A histidine, the only one in the target sequence, sits in a loop of the binding site on phosphoribosylpyrophosphate synthetase. The site also includes acidic and hydrophobic side chains, and it faces an 88-residue minibinder with three helices.

Target sequence: MDESNFETLSEAVDALTKAGYVEDFEARNDKIIGNISQRKFSSDELIIMESYRFEGDTNPEDEAIVFAIEAKDKTKGTLVMSYSANHSQNVELIKSIPYQKEQIKLPPTRGI

Starting binder: GLKILLYPMEVLLKTLRRIPPEQWSDREVAGQKELRERYRRHFERALADEGRETPRVRRLRRQFERAYREAGEAIEEIERERRRLRGQ

Structure prediction before any mutation:
Amino acid sequence: MDESNFETLSEAVDALTKAGYVEDFEARNDKIIGNISQRKFSSDELIIMESYRFEGDTNPEDEAIVFAIEAKDKTKGTLVMSYSANHSQNVELIKSIPYQKEQIKLPPTRGI
Amino acid sequence: GLKILLYPMEVLLKTLRRIPPEQWSDREVAGQKELRERYRRHFERALADEGRETPRVRRLRRQFERAYREAGEAIEEIERERRRLRGQ
Repeated sequence: MDESNFETLSEAVDALTKAGYVEDFEARNDKIIGNISQRKFSSDELIIMESYRFEGDTNPEDEAIVFAIEAKDKTKGTLVMSYSANHSQNVELIKSIPYQKEQIKLPPTRGI
Repeated sequence: GLKILLYPMEVLLKTLRRIPPEQWSDREVAGQKELRERYRRHFERALADEGRETPRVRRLRRQFERAYREAGEAIEEIERERRRLRGQ
């Protein structure tokens, strides 16, 4: 089960949706909107859990990233972003969403 | 460019195809219709700003139009199935 090997954006969205990321997030104005539910979120209510990059052949402005995002209210969804200057979404708001902190993968020894 | 405006339409189409018709509410379907039209208007404005239609612009326009059409068809399928489920 290698989710990091998606060939297309469509395949990534499919896999993430099957993993429970069913909302379609969009950064509009100063809020992140769940396009299915119409819920509004601030960036500090969200955490990026995973990301998958789809690069353009020779033009990095064709690059897109699919983010897997979880909200404090347990809403899970995807957000597609491009680094192009013509991107319609509020890219600065998307960049302000914290990533899940990387944890050292050690056997849990605390609390035993 | 125009490609970044294609991605939102493609994601909308994907969502419509993934979620079974019985799991949509009428309000959620109406929301998808409005979103589809908003994405179309944004793409059309960006297309008008291109000045000329190069082969790349033409290709992206056709890709967008296909996704837009297919999203409309998916919405109609959802609406048809929901009517059947109600009754009757």

All structures here are computed models, and every binding outcome is predicted from them rather than measured. Each variant is made from, and compared with, the incumbent: the best design so far. Residues belong to the binder unless marked as the target's.

## Variant 1: position 42

Q: Is this binder improved by H42->E?

A: It appears so; predicted binding is far better. On helix 2, histidine and glutamate alike only graze target S88. Elsewhere, R27 gains a hydrogen bond to target Q38, but the contacts do not explain so large a gain. H42->E is carried forward.

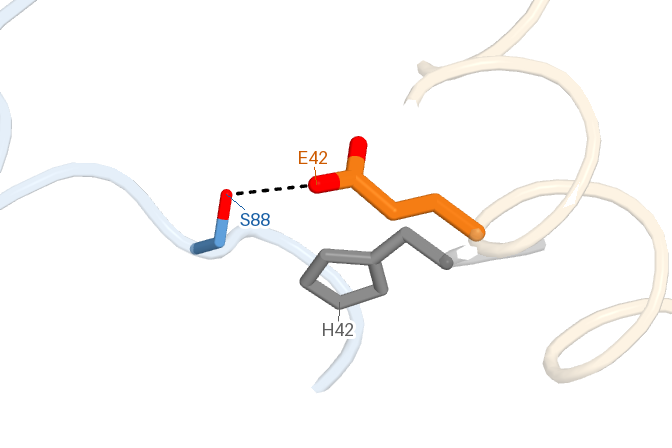
H42->E beside target S88, with the old side chain gray, the new one orange and the target blue. In every panel, a dashed line is a polar contact in that particular model; the discussion ignores those that don't recur across predictions.

## Variant 2: positions 32 and 35

Q: Do Q32->N and L35->R together make the binder stick better?

A: No, they make predicted binding far worse. On helix 2, the shorter N32 loses glutamine's hydrogen bond to the backbone of target N35. R35 rests against that same residue, as leucine does, and adds a salt bridge to target D24, while V11, W24 and R27 each lose a contact. Either mutation could be responsible, and neither is kept.

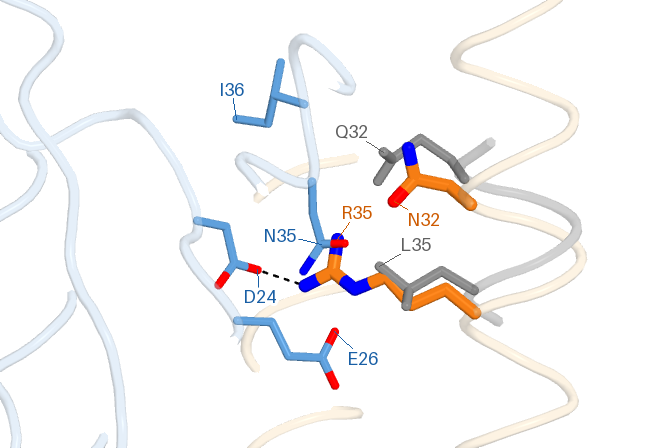
Q32->N and L35->R with target D24, E26, N35 and I36.

## Variant 3: position 38

Q: Would R38->N hurt the binder's grip?

A: No, binding is expected to hold steady. This helix 2 arginine pairs with target E26 but lies near the like charge of target R28. Asparagine makes no lasting contact, so the lost attraction and repulsion may cancel, and a new hydrogen bond from Y39 to target E26 may compensate too. The incumbent stays.

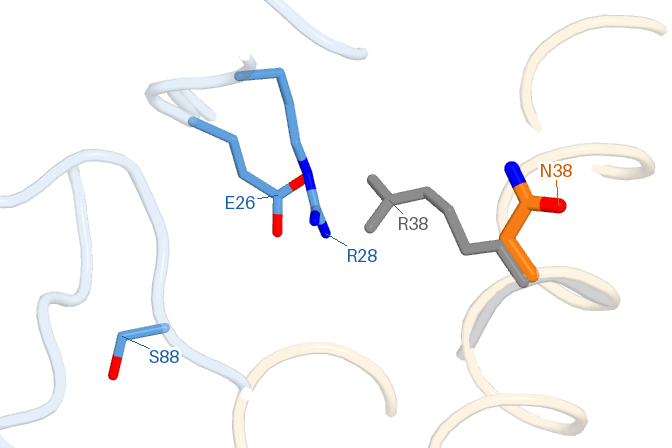
R38->N with target E26, R28 and S88.

## Variant 4: position 7

Q: Is the design improved by Y7->W?

A: It appears not; modelled binding worsens. Either ring on helix 1 lies against target L9, but with tryptophan, R27 loses its hydrogen bonds to target Q38. The bulkier ring may shift how the binder sits. Y7 stays.

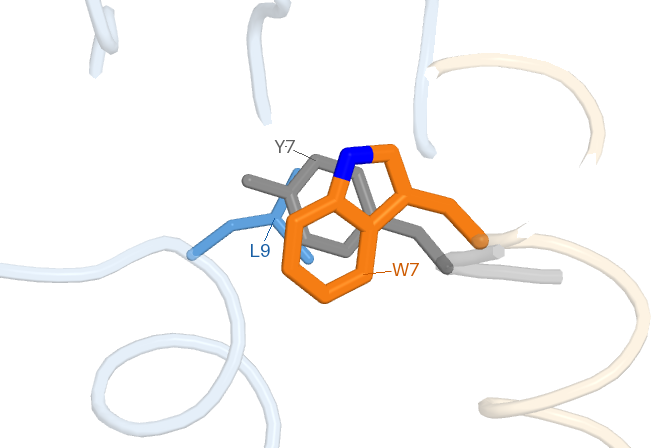
Y7->W beside target L9.

## Variant 5: position 14

Q: Does K14->Q make the binder hold the target more tightly?

A: No, it weakens predicted binding. From helix 1, lysine forms a salt bridge with target D14 and a hydrogen bond to target S10. Neutral glutamine only brushes that target helix, and a new hydrogen bond from E10 to target S10 apparently cannot make up the loss. K14 stays.

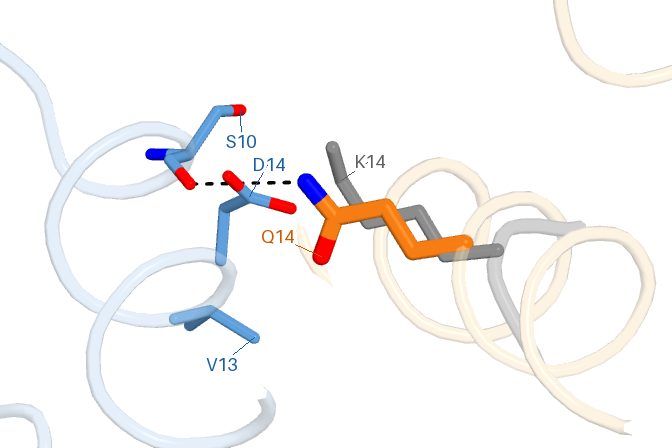
K14->Q with target S10, V13 and D14.

## Variant 6: position 14 again

Q: Would K14->R hurt the binder's grip?

A: Yes, it is predicted to weaken binding. Arginine keeps the salt bridge and lies against target D14, but the hydrogen bond to target S10 disappears, and I19 and W24 come away from target I36. Positive charge alone seems insufficient, so lysine's shape may matter too. The mutation is dropped.

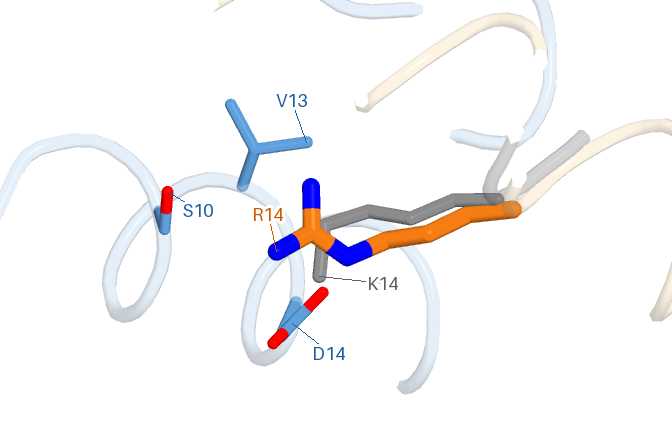
K14->R with target S10, V13 and D14.

## Variant 7: position 35

Q: Is this binder improved by L35->Q?

A: It appears not; computed binding worsens. Glutamine keeps leucine's contact with target N35 and adds a hydrogen bond to target D24. A polar group must shed water to make such a bond, which may cost more here than it returns. L35 stays.

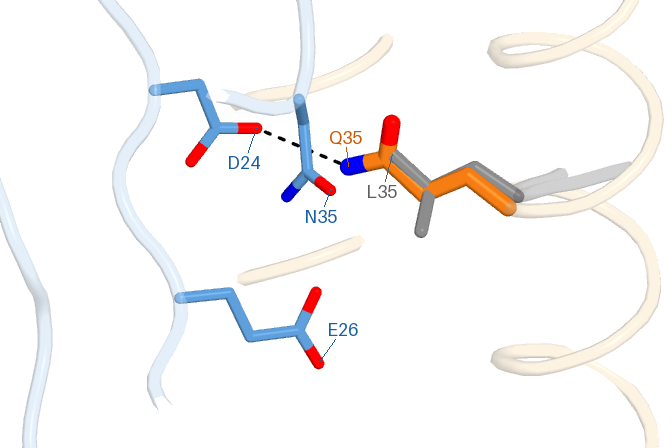
L35->Q with target D24, E26 and N35.

## Variant 8: position 18

Q: Does R18->E help the binder stick?

A: No, predicted binding becomes far worse. Both side chains reach from helix 1 to target T17, but glutamate brings a negative charge close to target D14. Repulsion probably contributes, and R27 also loses its hydrogen bonds to target Q38. R18 stays.

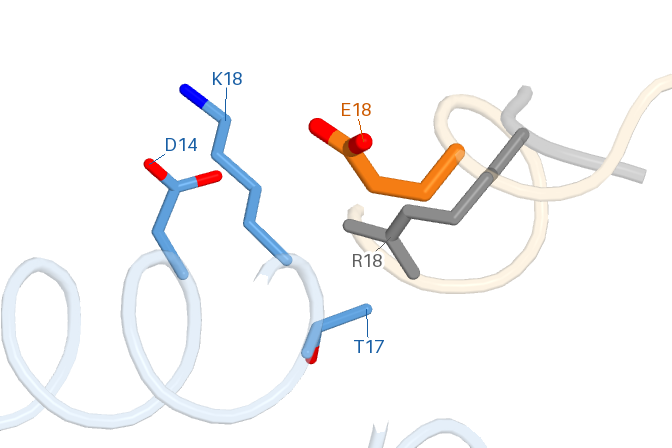
R18->E with target D14, T17 and K18.

## Variant 9: position 11

Q: Would V11->R loosen the binder's hold?

A: No, it is predicted to improve it greatly. This helix 1 valine lies against target V13 and D24. Arginine preserves both contacts and adds a salt bridge to target D24, plus hydrogen bonds to target T78 and the backbone of target E23. Its long stem seems to stand in for valine while its charged tip reaches several oxygen partners. V11->R joins H42->E in the incumbent.

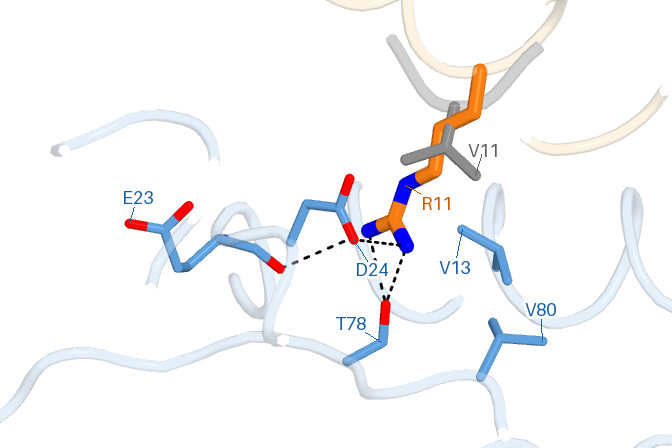
V11->R with target V13, E23, D24, T78 and V80.

## Variant 10: position 18 again

Q: Is the incumbent improved by R18->W?

A: It appears not; modelled binding is far worse. Tryptophan keeps the contact with target T17 and also meets target K18, while R27 stops resting against target Q38. Like glutamate, it removes a positive charge facing an acidic target, which may explain both losses, although R18 shows no salt bridge. The mutation is dropped.

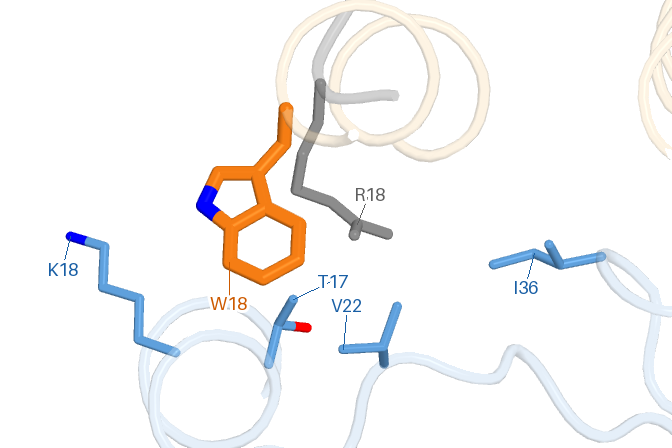
R18->W with target T17, K18, V22 and I36.

## Variant 11: positions 7 and 8

Q: Do Y7->F and P8->H together make the binder stick better?

A: Yes, they improve predicted binding. F7 retains tyrosine's hydrophobic contacts with target L9, V13 and V80 and adds target S10. Where proline has no stable partner, H8 nestles against target V80 and H87 and hydrogen-bonds to the latter. Removing proline may also steady helix 1. Neither mutation can be credited alone, and both are carried forward.

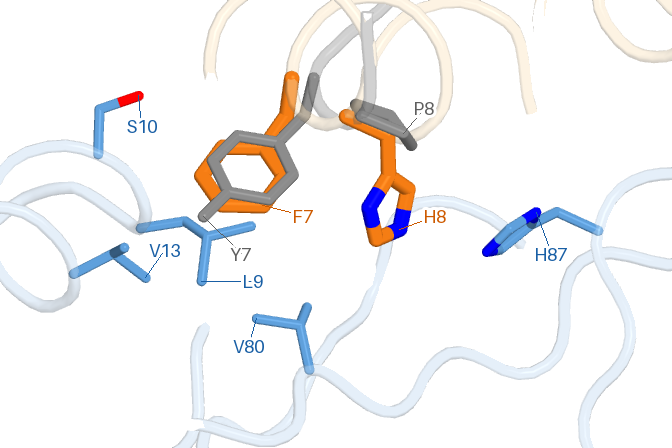
Y7->F and P8->H with target L9, S10, V13, V80 and H87.

## Variant 12: position 49

Q: Would D49->R hurt the binder's grip?

A: No, predicted binding holds about steady. This helix 2 position trades a hydrogen bond to target N86 for a salt bridge with target E61, while H8 and Y39 each lose an interaction with target H87. The gains and losses may balance. D49 stays.

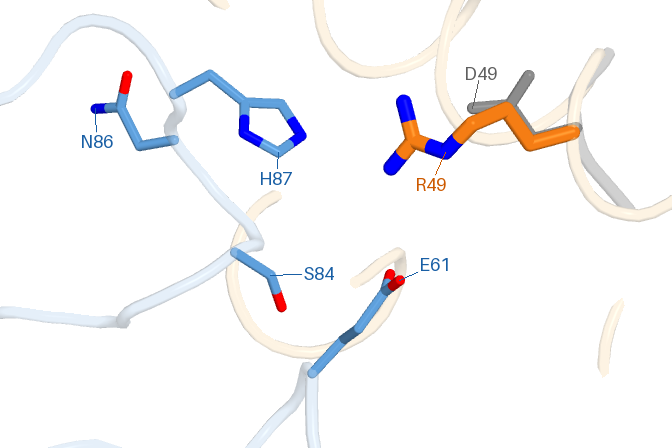
D49->R with target E61, S84, N86 and H87.

## Variant 13: position 7 again

Q: Is this binder improved by F7->N?

A: It appears not; predicted binding worsens. Asparagine still meets target L9 but gives up the ring's contacts with target S10, V13 and V80. It is probably too small and polar to cover this largely hydrophobic patch. F7 stays.

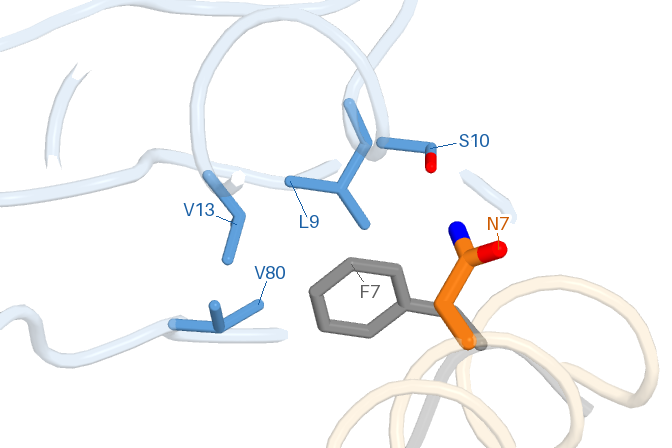
F7->N with target L9, S10, V13 and V80.

## Variant 14: position 15

Q: Does T15->L tighten the binder's hold?

A: No, computed binding stays roughly where it is. Both side chains on helix 1 lean on target I36. I19 and E28 gain contact with that residue too, but R11 sits less snugly against target D24 and switches backbone partners, possibly offsetting any benefit. T15 stays.

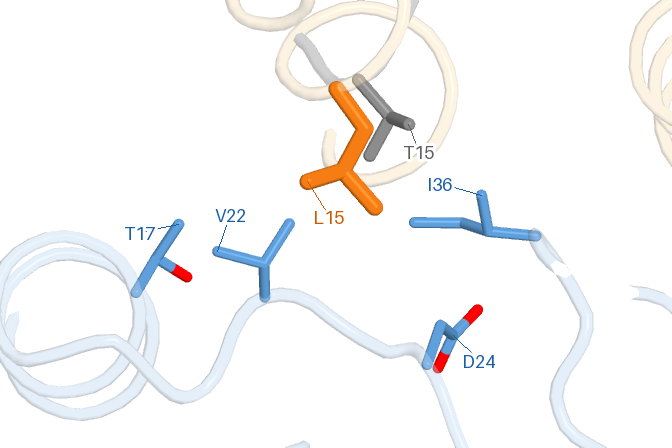
T15->L with target T17, V22, D24 and I36.

## Variant 15: positions 35 and 42

Q: Would L35->F with E42->D weaken the binder's grip?

A: No, binding is expected to stay about level. F35 rests on target N35 as leucine does. E42 contacts target N86 and H87 in the incumbent, hydrogen-bonding to the latter, whereas the shorter D42 only skims target N86. H8 also parts from target H87. The mutations may be individually neutral or may cancel, and neither is kept.

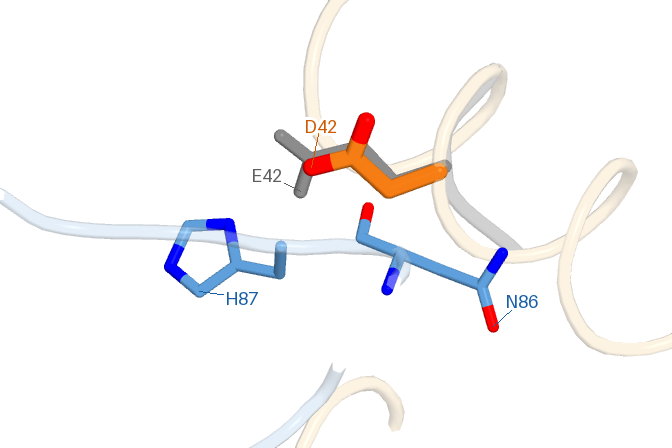
E42->D with target N86 and H87.

## Variant 16: position 27

Q: Is the design improved by R27->M?

A: It appears not; predicted binding hardly changes. On helix 2, methionine keeps arginine's contact with target Q38 but loses the hydrogen bond to its backbone. That bond seems to add little, so its comings and goings deserve little weight. R27 stays.

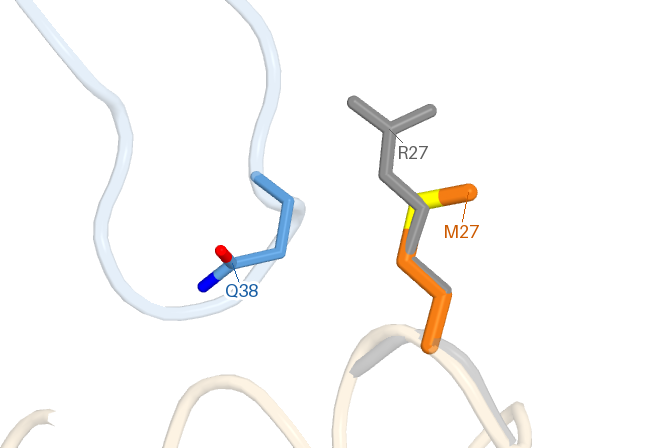
R27->M beside target Q38.

## Variant 17: position 42 again

Q: Does E42->A make the binder stick better?

A: No, modelled binding remains about the same. Alanine lacks glutamate's hydrogen bond to target H87 and scarcely reaches that residue or target N86. H8 loses touch with target H87 as well. The early gain from H42->E may therefore owe more to removing histidine than to adding glutamate, though the binder has since changed elsewhere. E42 stays.

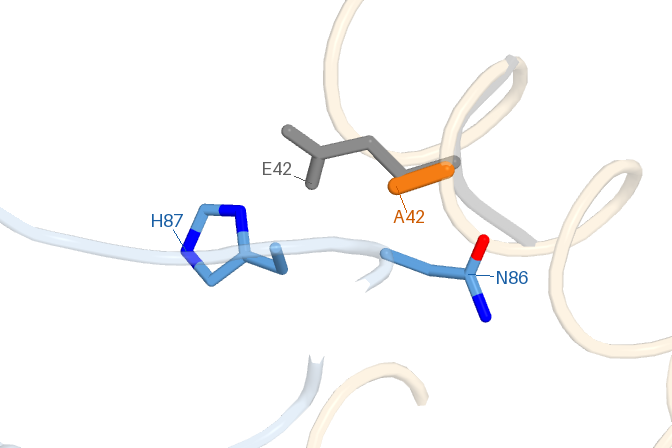
E42->A with target N86 and H87.

## The overall best

Variant 11 is the best design, with predicted binding far better than the start. It carries Y7->F, P8->H, V11->R and H42->E.

Final binder: GLKILLFHMERLLKTLRRIPPEQWSDREVAGQKELRERYRREFERALADEGRETPRVRRLRRQFERAYREAGEAIEEIERERRRLRGQ

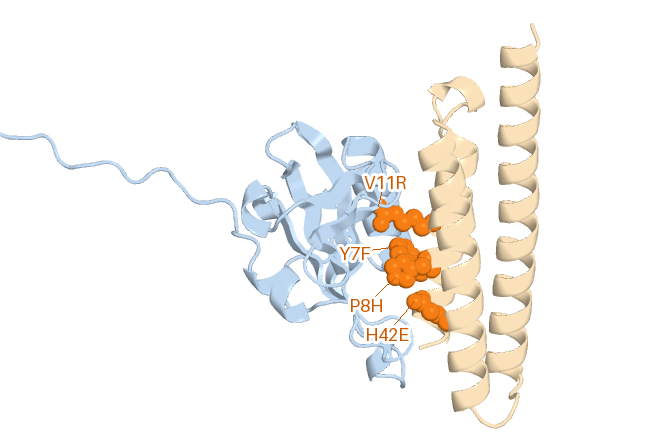
The whole final complex, with the target pale blue, the binder pale orange and the side chains that differ from the start as orange spheres.

## What this target wants

The predictions favor an interface carried mainly by helix 1. Arginine suits position 11, where it reaches target D24, T78 and the backbone of target E23. Position 14 prefers lysine, paired with target D14, and position 18 prefers arginine, against target T17. Phenylalanine at 7, favored together with histidine at 8, covers target L9, V13 and V80.

On helix 2, the predictions favor a hydrophobic side chain at 35 against target N35, and possibly glutamine at 32. Positions 27, 38 and 49, like 15 on helix 1, tolerate the replacements tried, and alanine serves about as well as glutamate at 42.

The models argue against tryptophan or asparagine at 7, glutamine or arginine at 14, glutamate or tryptophan at 18, glutamine at 35, histidine at 42, and Q32->N combined with L35->R. An added hydrogen bond or salt bridge does not by itself promise better predicted binding: the clearest case of one helping, at position 11, also preserves that position's existing contacts.